# Reshaping a nanobody against a ribbon-helix-helix protein

The starting design was a 117-residue nanobody (VHH) modelled against a ribbon-helix-helix domain-containing protein from Arenibaculum sp.

Target sequence: MTDPAREDGVRMPRSANPQSQVTRTVVVRGHRTSIRMESVFWHLIESISTTEGLGVDDLLSEIDARRGQLTLTAAVRVFAVTYFKDAPPPR

Starting nanobody: QVQLQESGGGLVQPGGSLRLSCAASGSISDVFVVGWYRQAPGKQREPVAISINGRRTEYAEPVKGRFTISRDNAQNKVYLQMNSLKPEDTAVYYCWLLREENLQFSWGQGTQVTVSS

Here is the predicted structure of the unmutated complex.
């Protein structure tokens, strides 16, 4: 079974404005909560989710568990920046 | 506060090429995300391309394989190379960036691209 064309697993955001605030209701460590942040950061989280093979709720739960004194939203932003800054350049 | 100015737009025939430039008033070496959007008359802005930390690029489906985003940190410029242009690529093209520090957004003022015979 061979896929005749490879498609990237990451898609451009549907939002016209990467700065627009988007609120999503998610389940974080068993609790329903809302996160409001820029659409570009939602895109980055979806990208990491795809790369790591984790669902968005599971990824957010791991971020929440490690956030320390940060709010969840602040921790998500820091995580996204750190993820892409610290990963080795692709080959 | 980094100021952005696009250039390189113009009138081009279908099948032609253009290279858009986005000049930044300061260093872009610490920019986290760079992107291009476009807006056609009477339509909402739509994403075209982004570059995440210089290591990952993504393109909107209508432009995939035809457009390439790049940057030159030494000249503080971001580029959009546009090949095999089609009339539906006609729009005002805007660059934007997101700085790692303070997560500050900056937007350019746009450059017109017209693809017509």
């Amino acid at each position: 079974m061979t896929d005749p064309a490879r498609e990237d697993g990451v898609r451009m955001p549907r939002s016209a404005n990467p700065q627009s605030q988007v609120t999503r209701t998610v389940v974080v460590r068993g609790h329903r909560t809302s996160i409001r942040m820029e659409s570009v950061f939602w895109h980055l989280i979806e990208s990491i989710s795809t790369t790591e093979g984790l669902g968005v709720d599971d990824l957010l739960s791991e971020i929440d568990a490690r956030r320390g004194q940060l709010t969840l939203t602040a921790a998500v932003r820091v995580f996204a920046v750190t993820y892409f800054k610290d990963a080795p350049p692709p080959r | 506060q980094v100021q952005l100015q696009e250039s390189g737009g113009g009138l081009v025939q279908p099948g032609g090429s253009l290279r858009l430039s986005c000049a930044a008033s300061g260093s872009i070496s610490d920019v986290f995300v760079v992107g291009w959007y476009r807006q056609a008359p009477g339509k909402q802005r739509e994403p075209v391309a982004i570059s995440i930390n210089g290591r990952r690029t993504e393109y909107a489906e209508p432009v995939k394989g035809r457009f390439t985003i790049s940057r030159d940190n030494a000249q503080n410029k971001v580029y959009l190379q546009m090949n095999s242009l089609k009339p539906e690529d006609t729009a005002v093209y805007y660059c934007w960036l997101l700085r790692e520090e303070n997560l500050q957004f900056s937007w350019g003022q746009g450059t017109q691209v017209t693809v017509s015979s």

The nanobody sat across the target's helices and neighboring loops. Its Phe32 (CDR1) and Ile52 (CDR2) rested against target Leu44 and Phe84, while Leu98 and Leu103 (CDR3) covered target Phe41. Binder Glu58 hydrogen-bonded to target His43, and binder Glu100 formed a salt bridge with target Lys85. Residues are numbered sequentially along each chain, not by an antibody scheme.

All structures and binding changes here are computational predictions, not experimental observations. Each variant was compared with the parent sequence, meaning the best design up to that point.

## 1. Y59D/L103Q

Y59D/L103Q was predicted to be deleterious. In CDR3, Gln103 still reached target Arg77 but lost leucine's contact with Phe41, plausibly because a polar amide is a poor partner for an aromatic face. CDR2 position 59 only grazed target Met12, before and after.

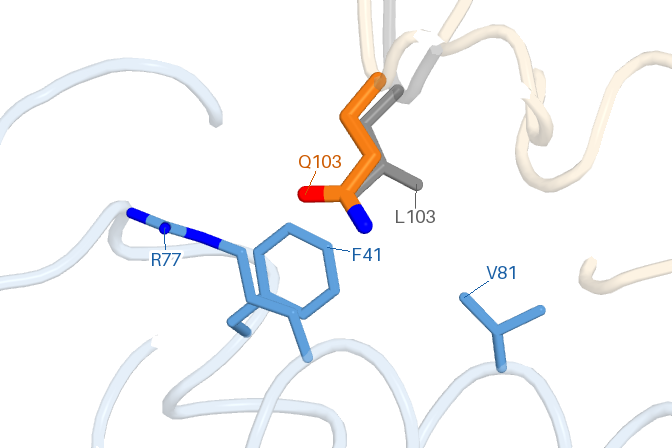
L103Q near target Phe41, Arg77 and Val81, with the old side chain gray, the new one orange and target residues blue. Only one of the repeated predictions is pictured each time, with dashes for its possible hydrogen bonds; a bond that most other predictions lack is treated as absent in the text.

## 2. F32Y/I52V

With F32Y/I52V, computed binding went down sharply, and no reliable pose emerged. Both original residues had leaned on target Leu44 and Phe84. Tyrosine's hydroxyl may have been hard to accommodate on that nonpolar surface, but the substitutions could not be judged separately here.

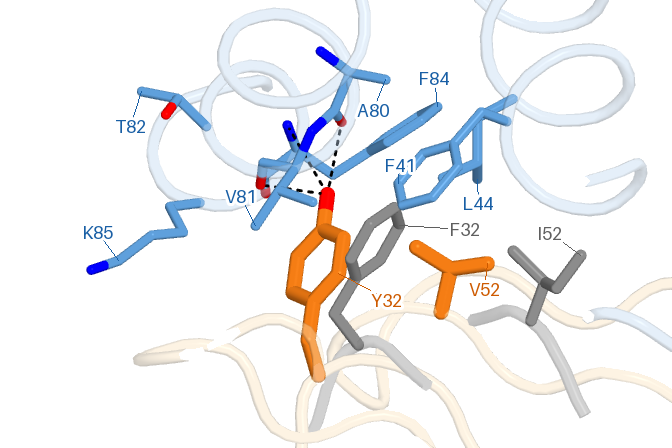
F32Y/I52V beside target Leu44, Val81 and Phe84.

## 3. R55Y/Y59S

R55Y/Y59S was expected to hurt. In CDR2, Arg55 had lain along target Pro89 and Pro90, whereas tyrosine reached only Pro89. Ser59 gave up the faint touch on target Met12, and binder Asn53 no longer rested against target Lys85. These small losses may have added up.

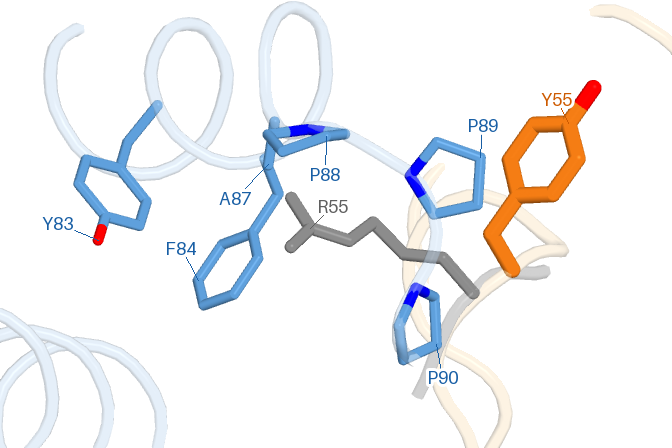
R55Y near target Phe84, Pro89 and Pro90.

## 4. F32R/R55H/F105N

F32R/R55H/F105N was expected to be a much weaker binder, and its placement was uncertain. It put a charge where Phe32 had met hydrophobic side chains, shortened residue 55, and removed the CDR3 ring that covered target Pro18, Gln19, Glu38 and Val40. Losing both aromatic rings was a likely cause.

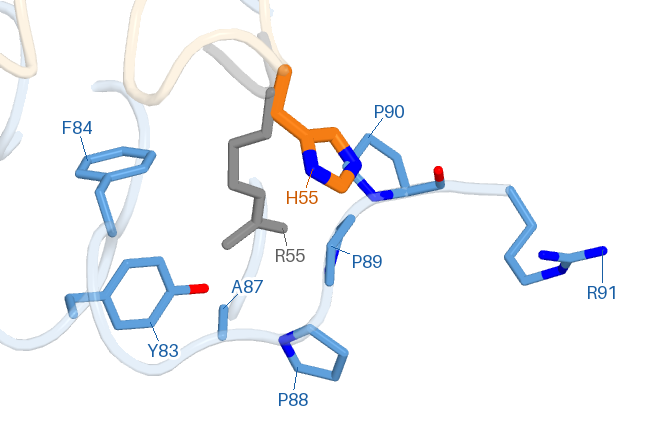
R55H near target Pro89 and Pro90, with the variant laid onto the earlier design's pose.

## 5. E58T/L103E

E58T/L103E was predicted to be strongly deleterious, leaving no dependable model of the complex. Threonine may have been too short to keep Glu58's hydrogen bond to target His43. Glu103 could in principle have paired with target Arg77, but it also placed a charge where leucine had covered Phe41.

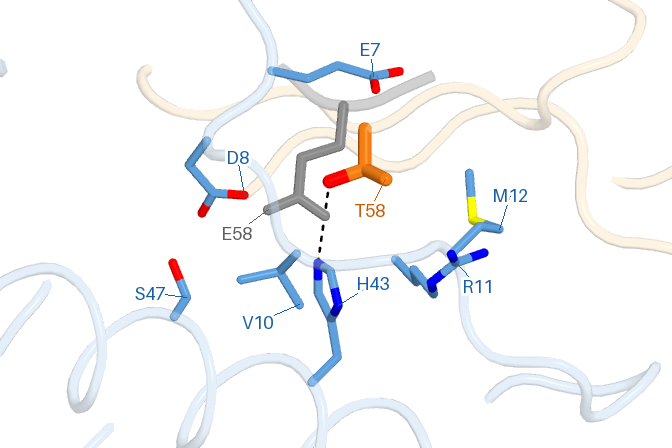
E58T near target Met12, His43 and Ser47.

## 6. I52P/F105R

Computed binding fell steeply with I52P/F105R, which had no trustworthy pose. Proline restricts the backbone and may have distorted CDR2 beside target Leu44 and Phe84. Arginine, meanwhile, was probably a poor substitute for the flat ring lying over target Pro18 and Val40.

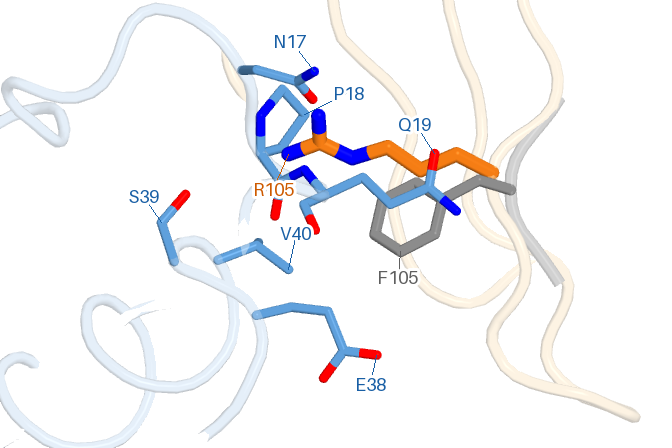
F105R near target Pro18, Gln19, Glu38 and Val40, with the variant laid onto the earlier design's pose.

## 7. F32G/I52F

F32G/I52F was expected to hurt considerably. Gly32 had no side chain to meet target Leu44, Val81 and Phe84. Phe52 retained isoleucine's partners, and hydrogen bonds from binder Arg56 and Glu58 rearranged. A ring at 52 apparently could not make up for the one missing at 32.

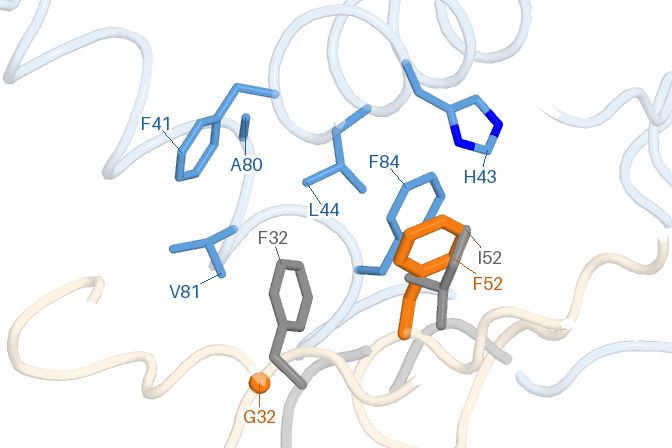
F32G/I52F beside target Leu44, Val81 and Phe84.

## 8. I52V/L103F

I52V/L103F was predicted to be beneficial and became the parent sequence. Phe103 kept target Phe41 and Arg77 and extended to Val78 and Val81, suggesting that the broader ring filled this helical surface better than leucine. Val52 preserved the contacts with target Leu44 and Phe84. Its tolerance here pointed to Tyr32 as the likelier problem in variant 2.

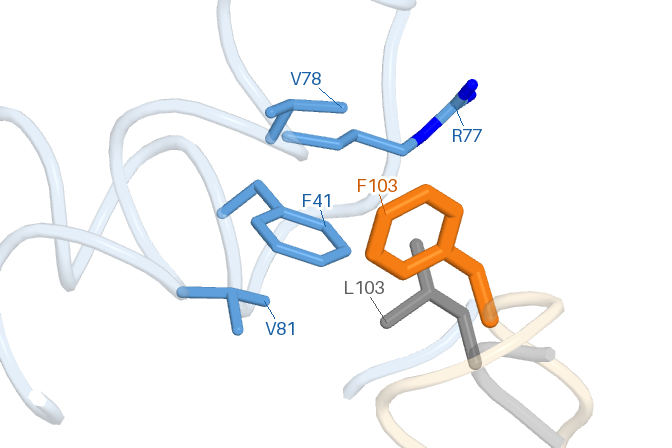
L103F among target Phe41, Arg77, Val78 and Val81.

## 9. F32L/N53R/E100L

F32L/N53R/E100L was expected to be a far weaker binder. Leu32 held target Val81 and Phe84 but fell short of Phe41 and Leu44, both within Phe32's reach in the parent sequence. Arg53 lost asparagine's hydrogen bond to the target Phe84 backbone, and uncharged Leu100 could not form the Lys85 salt bridge. Hydrogen bonds to target Ser47 and His43 also disappeared, so the damage was widely spread.

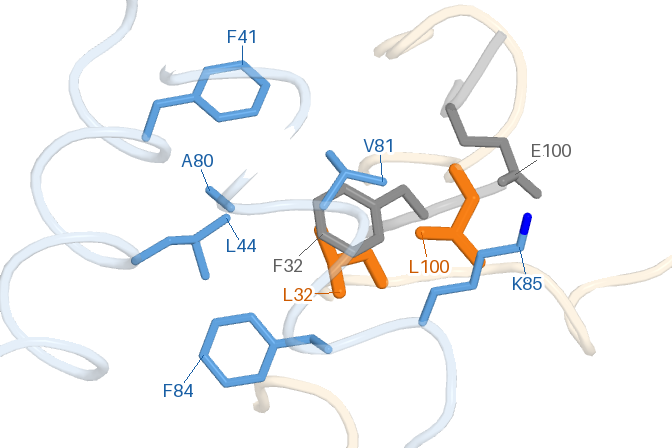
F32L and E100L near target Leu44, Val81, Phe84 and Lys85.

## 10. E58S/L98Y

E58S/L98Y sent computed binding far down, with no settled pose. Serine lacked glutamate's reach and charge for engaging target His43, while tyrosine added bulk and a hydroxyl beside target Phe41. Either could have been responsible.

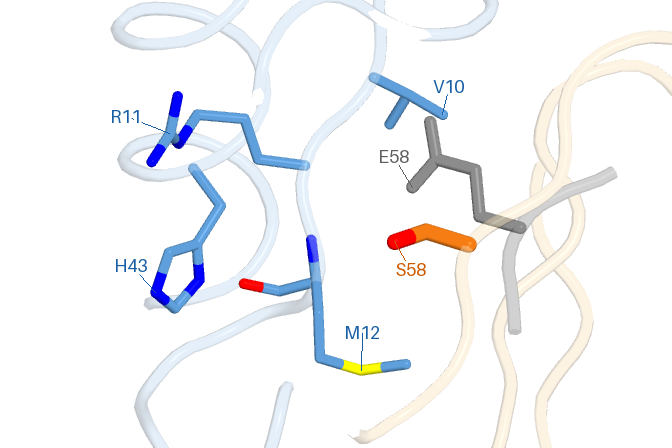
E58S near target Met12 and His43.

## 11. D30N/N53A/R56L

D30N/N53A/R56L was expected to help, and all three substitutions were carried forward. In CDR2, Leu56 traded arginine's hydrogen bond to target Ser47 for nonpolar contact with Phe84. Ala53 gave up a hydrogen bond but nestled against target Phe84 and Lys85, and binder Arg55 also settled against Phe84. Better burial of that ring may have outweighed the lost polar bonds. CDR1 position 30 made no lasting contact in either form.

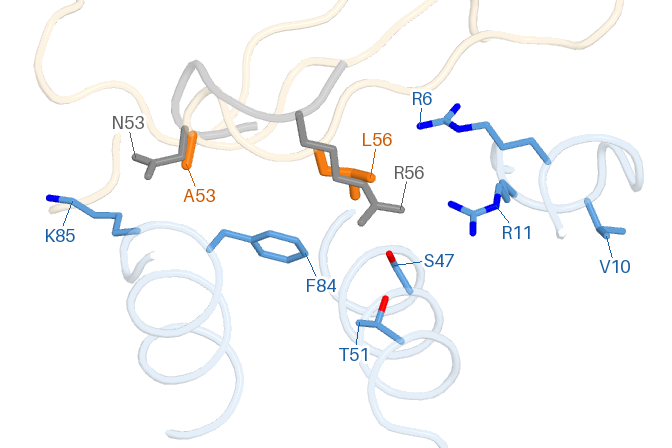
N53A and R56L around target Ser47, Phe84 and Lys85.

## 12. R55T/L56I

R55T/L56I was expected to be a weaker binder. Arg55 had been hydrogen-bonding to the target Lys85 backbone, whereas the short threonine only brushed Phe84, Ala87 and Pro90. Ile56 kept target Phe84 and added Val10, making position 55 the likelier source of the loss.

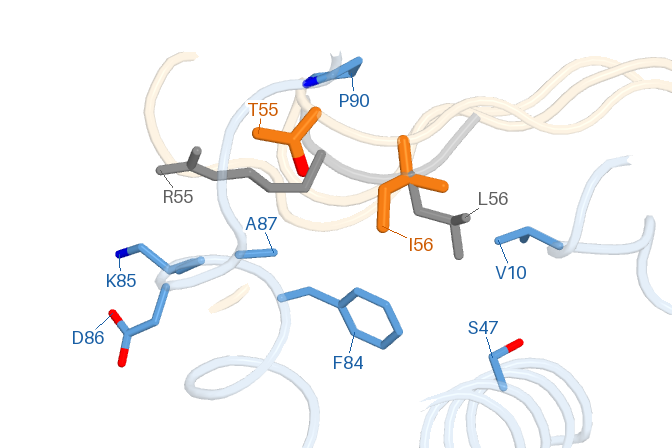
R55T/L56I near target Val10, Phe84, Lys85 and Ala87.

## 13. S29D/R55K

Computed binding went up with S29D/R55K, making it the new parent sequence. Lys55 hydrogen-bonded to the backbone of target Phe84, Lys85 and Ala87 and lay against Ala87 and Pro89. Carbonyls at the end of a helix often lack partners, and lysine's compact positive tip seemed well suited to them. CDR1 position 29 stayed clear of the target, though an indirect contribution remained possible. Binder Glu100 lost its contact with target Val81.

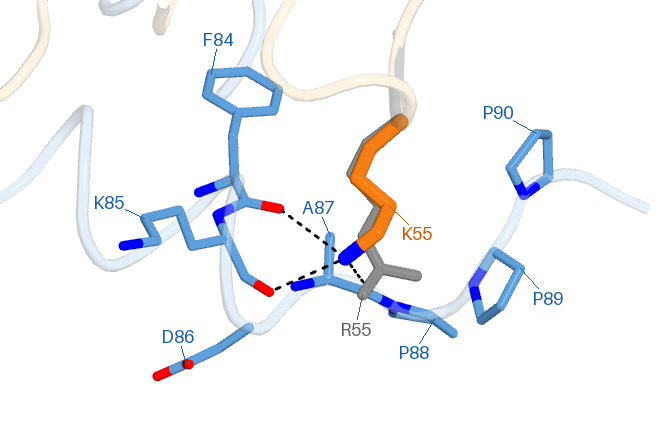
R55K beside target Phe84, Lys85, Ala87 and Pro89.

## 14. V52P/A53L/L98E

V52P/A53L/L98E was predicted to be highly deleterious. Pro52 kept target Leu44 but lost Phe84, while Leu53 touched Phe84 and Lys85. Glu98 still met target Phe41 but brought its negative charge close to Glu38. Repulsion there, together with poorer packing at 52, could explain the decline.

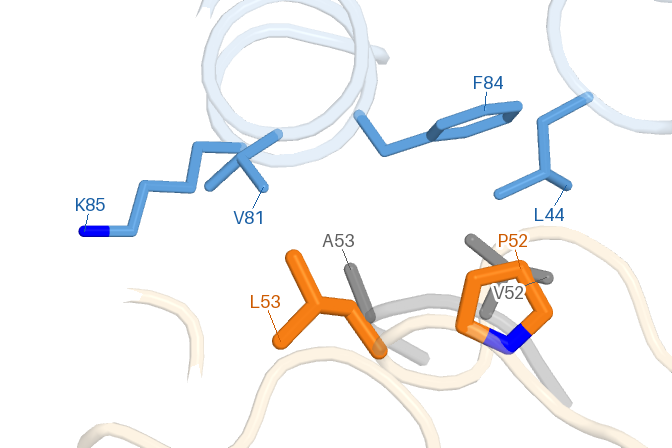
V52P and A53L near target Leu44, Phe84 and Lys85.

## 15. V33E/K55R

Computed binding went down with V33E/K55R. In CDR1, Val33 had only skimmed target Leu44, and glutamate formed a new salt bridge with target Arg14. However, Arg55 lost lysine's bond to the Phe84 backbone and its contact with Pro89. Binder Phe32 also slipped from target Phe41 and Ala80, and Glu58 lost its bond to His43. The salt bridge apparently did not repay these losses.

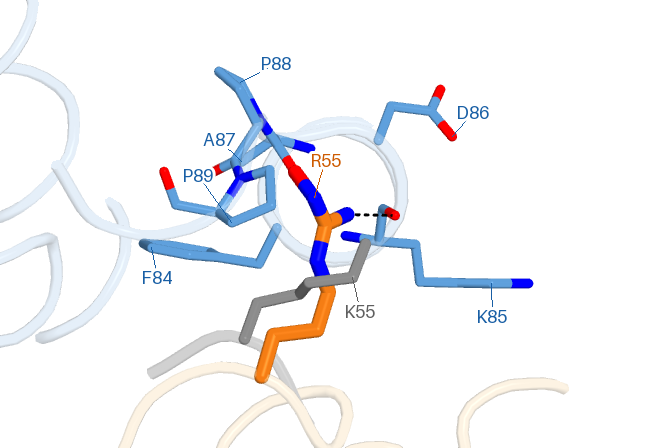
K55R near target Phe84, Lys85 and Ala87, with the old binder laid onto the new pose.

## 16. F32Q/L56Y/F103W

F32Q/L56Y/F103W was expected to hurt badly. Phe32 had by now spanned target Phe41, Leu44, Ala80, Val81 and Phe84; polar Gln32 touched only Val81 and Lys85. Tyr56 kept target Phe84 and hydrogen-bonded to Ser47, and Trp103 retained phenylalanine's partners. That made position 32 the main suspect, although binder Lys55 also lost part of its hold.

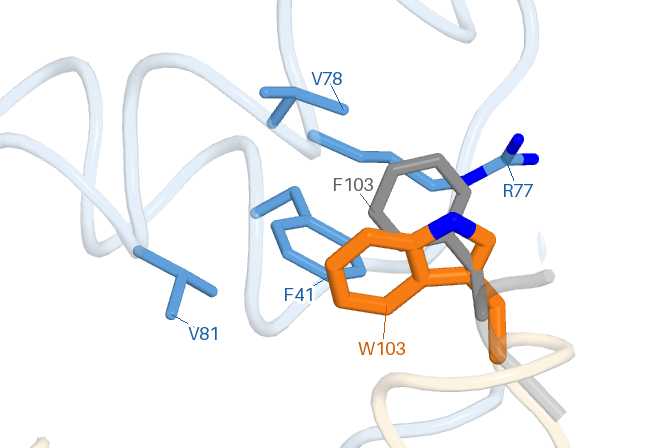
F103W among target Phe41, Arg77, Val78 and Val81.

## 17. L98F/F103I

L98F/F103I was expected to be a much weaker binder. Phe98 met target Phe41, just as leucine had. Ile103, however, lost the packing across target Phe41, Val78 and Val81, merely grazing Glu38 and Arg77. Binder Phe32 also drew away from Phe41 and Ala80. The ring seemed more useful at 103 than at 98.

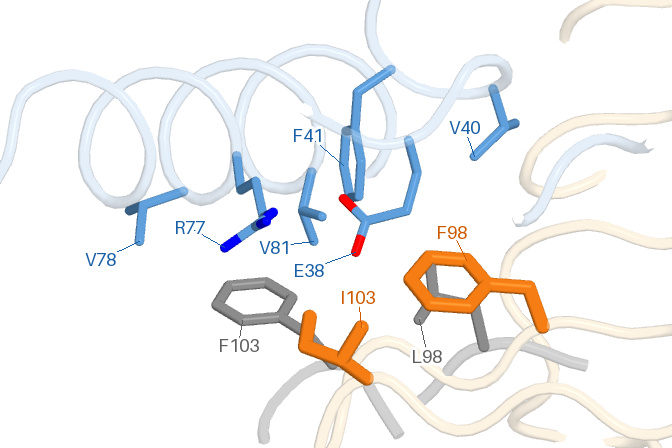
L98F/F103I around target Glu38, Phe41, Arg77 and Val81.

## 18. G54E/E58K

G54E/E58K was predicted to be severely deleterious, and the nanobody shifted on the target. The charge reversal at 58 removed the bond to target His43, leaving lysine in glancing contact with Ser47. Glu54, like glycine, hardly met target Pro90, though it may have strained CDR2. Binder Phe32 and Lys55 also lost contacts.

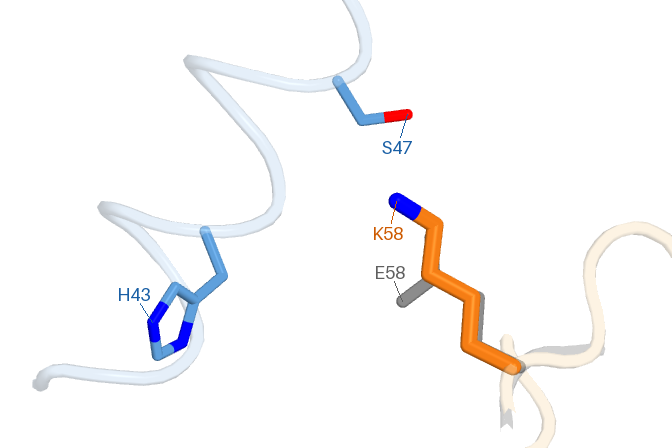
E58K near target His43 and Ser47.

## 19. F32I/V52L

With F32I/V52L, computed binding dropped steeply and no credible pose was found. Both new residues were hydrophobic, so shape was the probable issue. Branched isoleucine may not have matched Phe32's flat span, and leucine may have crowded the neighboring space by target Leu44 and Phe84.

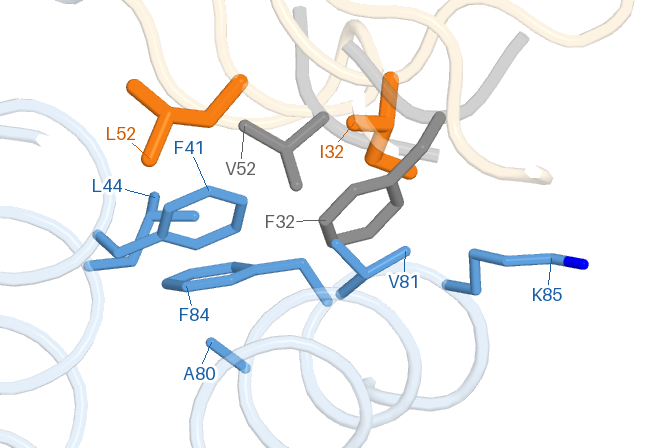
F32I/V52L beside target Phe41, Leu44, Val81 and Phe84.

## What this target wants from a binder

The best design was variant 13, which carried S29D/D30N/I52V/N53A/R55K/R56L/L103F. It had a confidently modelled interface and was expected to be a much stronger binder than the starting nanobody.

Final nanobody: QVQLQESGGGLVQPGGSLRLSCAASGSIDNVFVVGWYRQAPGKQREPVAISVAGKLTEYAEPVKGRFTISRDNAQNKVYLQMNSLKPEDTAVYYCWLLREENFQFSWGQGTQVTVSS

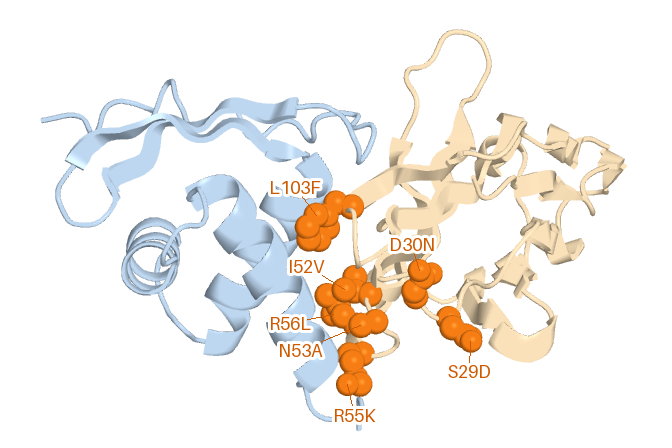
The whole final complex, with the target pale blue, the binder pale orange and side chains that differ from the start as orange spheres.

Substitutions always came in groups, so individual preferences are inferences. Above all, the predictions favored covering the target's hydrophobic helical surface, from Phe41 and Leu44 to Val81 and Phe84. Binder Phe32 and Phe103 did this with flat aromatic rings, supported by Leu98, while nonpolar Val52, Ala53 and Leu56 surrounded target Phe84. Binder Trp96, Phe105 and Trp107 covered the target loop around Pro18.

At the edges, the predictions favored well-placed polar groups on the binder: Lys55 for the backbone at the target helix's end, Glu58 for target His43, and Glu100 for target Lys85.

They disfavored every variant that replaced binder Phe32, Glu58 or Phe105. Also best avoided on this evidence were proline at 52, polar side chains at 103, and a negative charge at 98 beside target Glu38.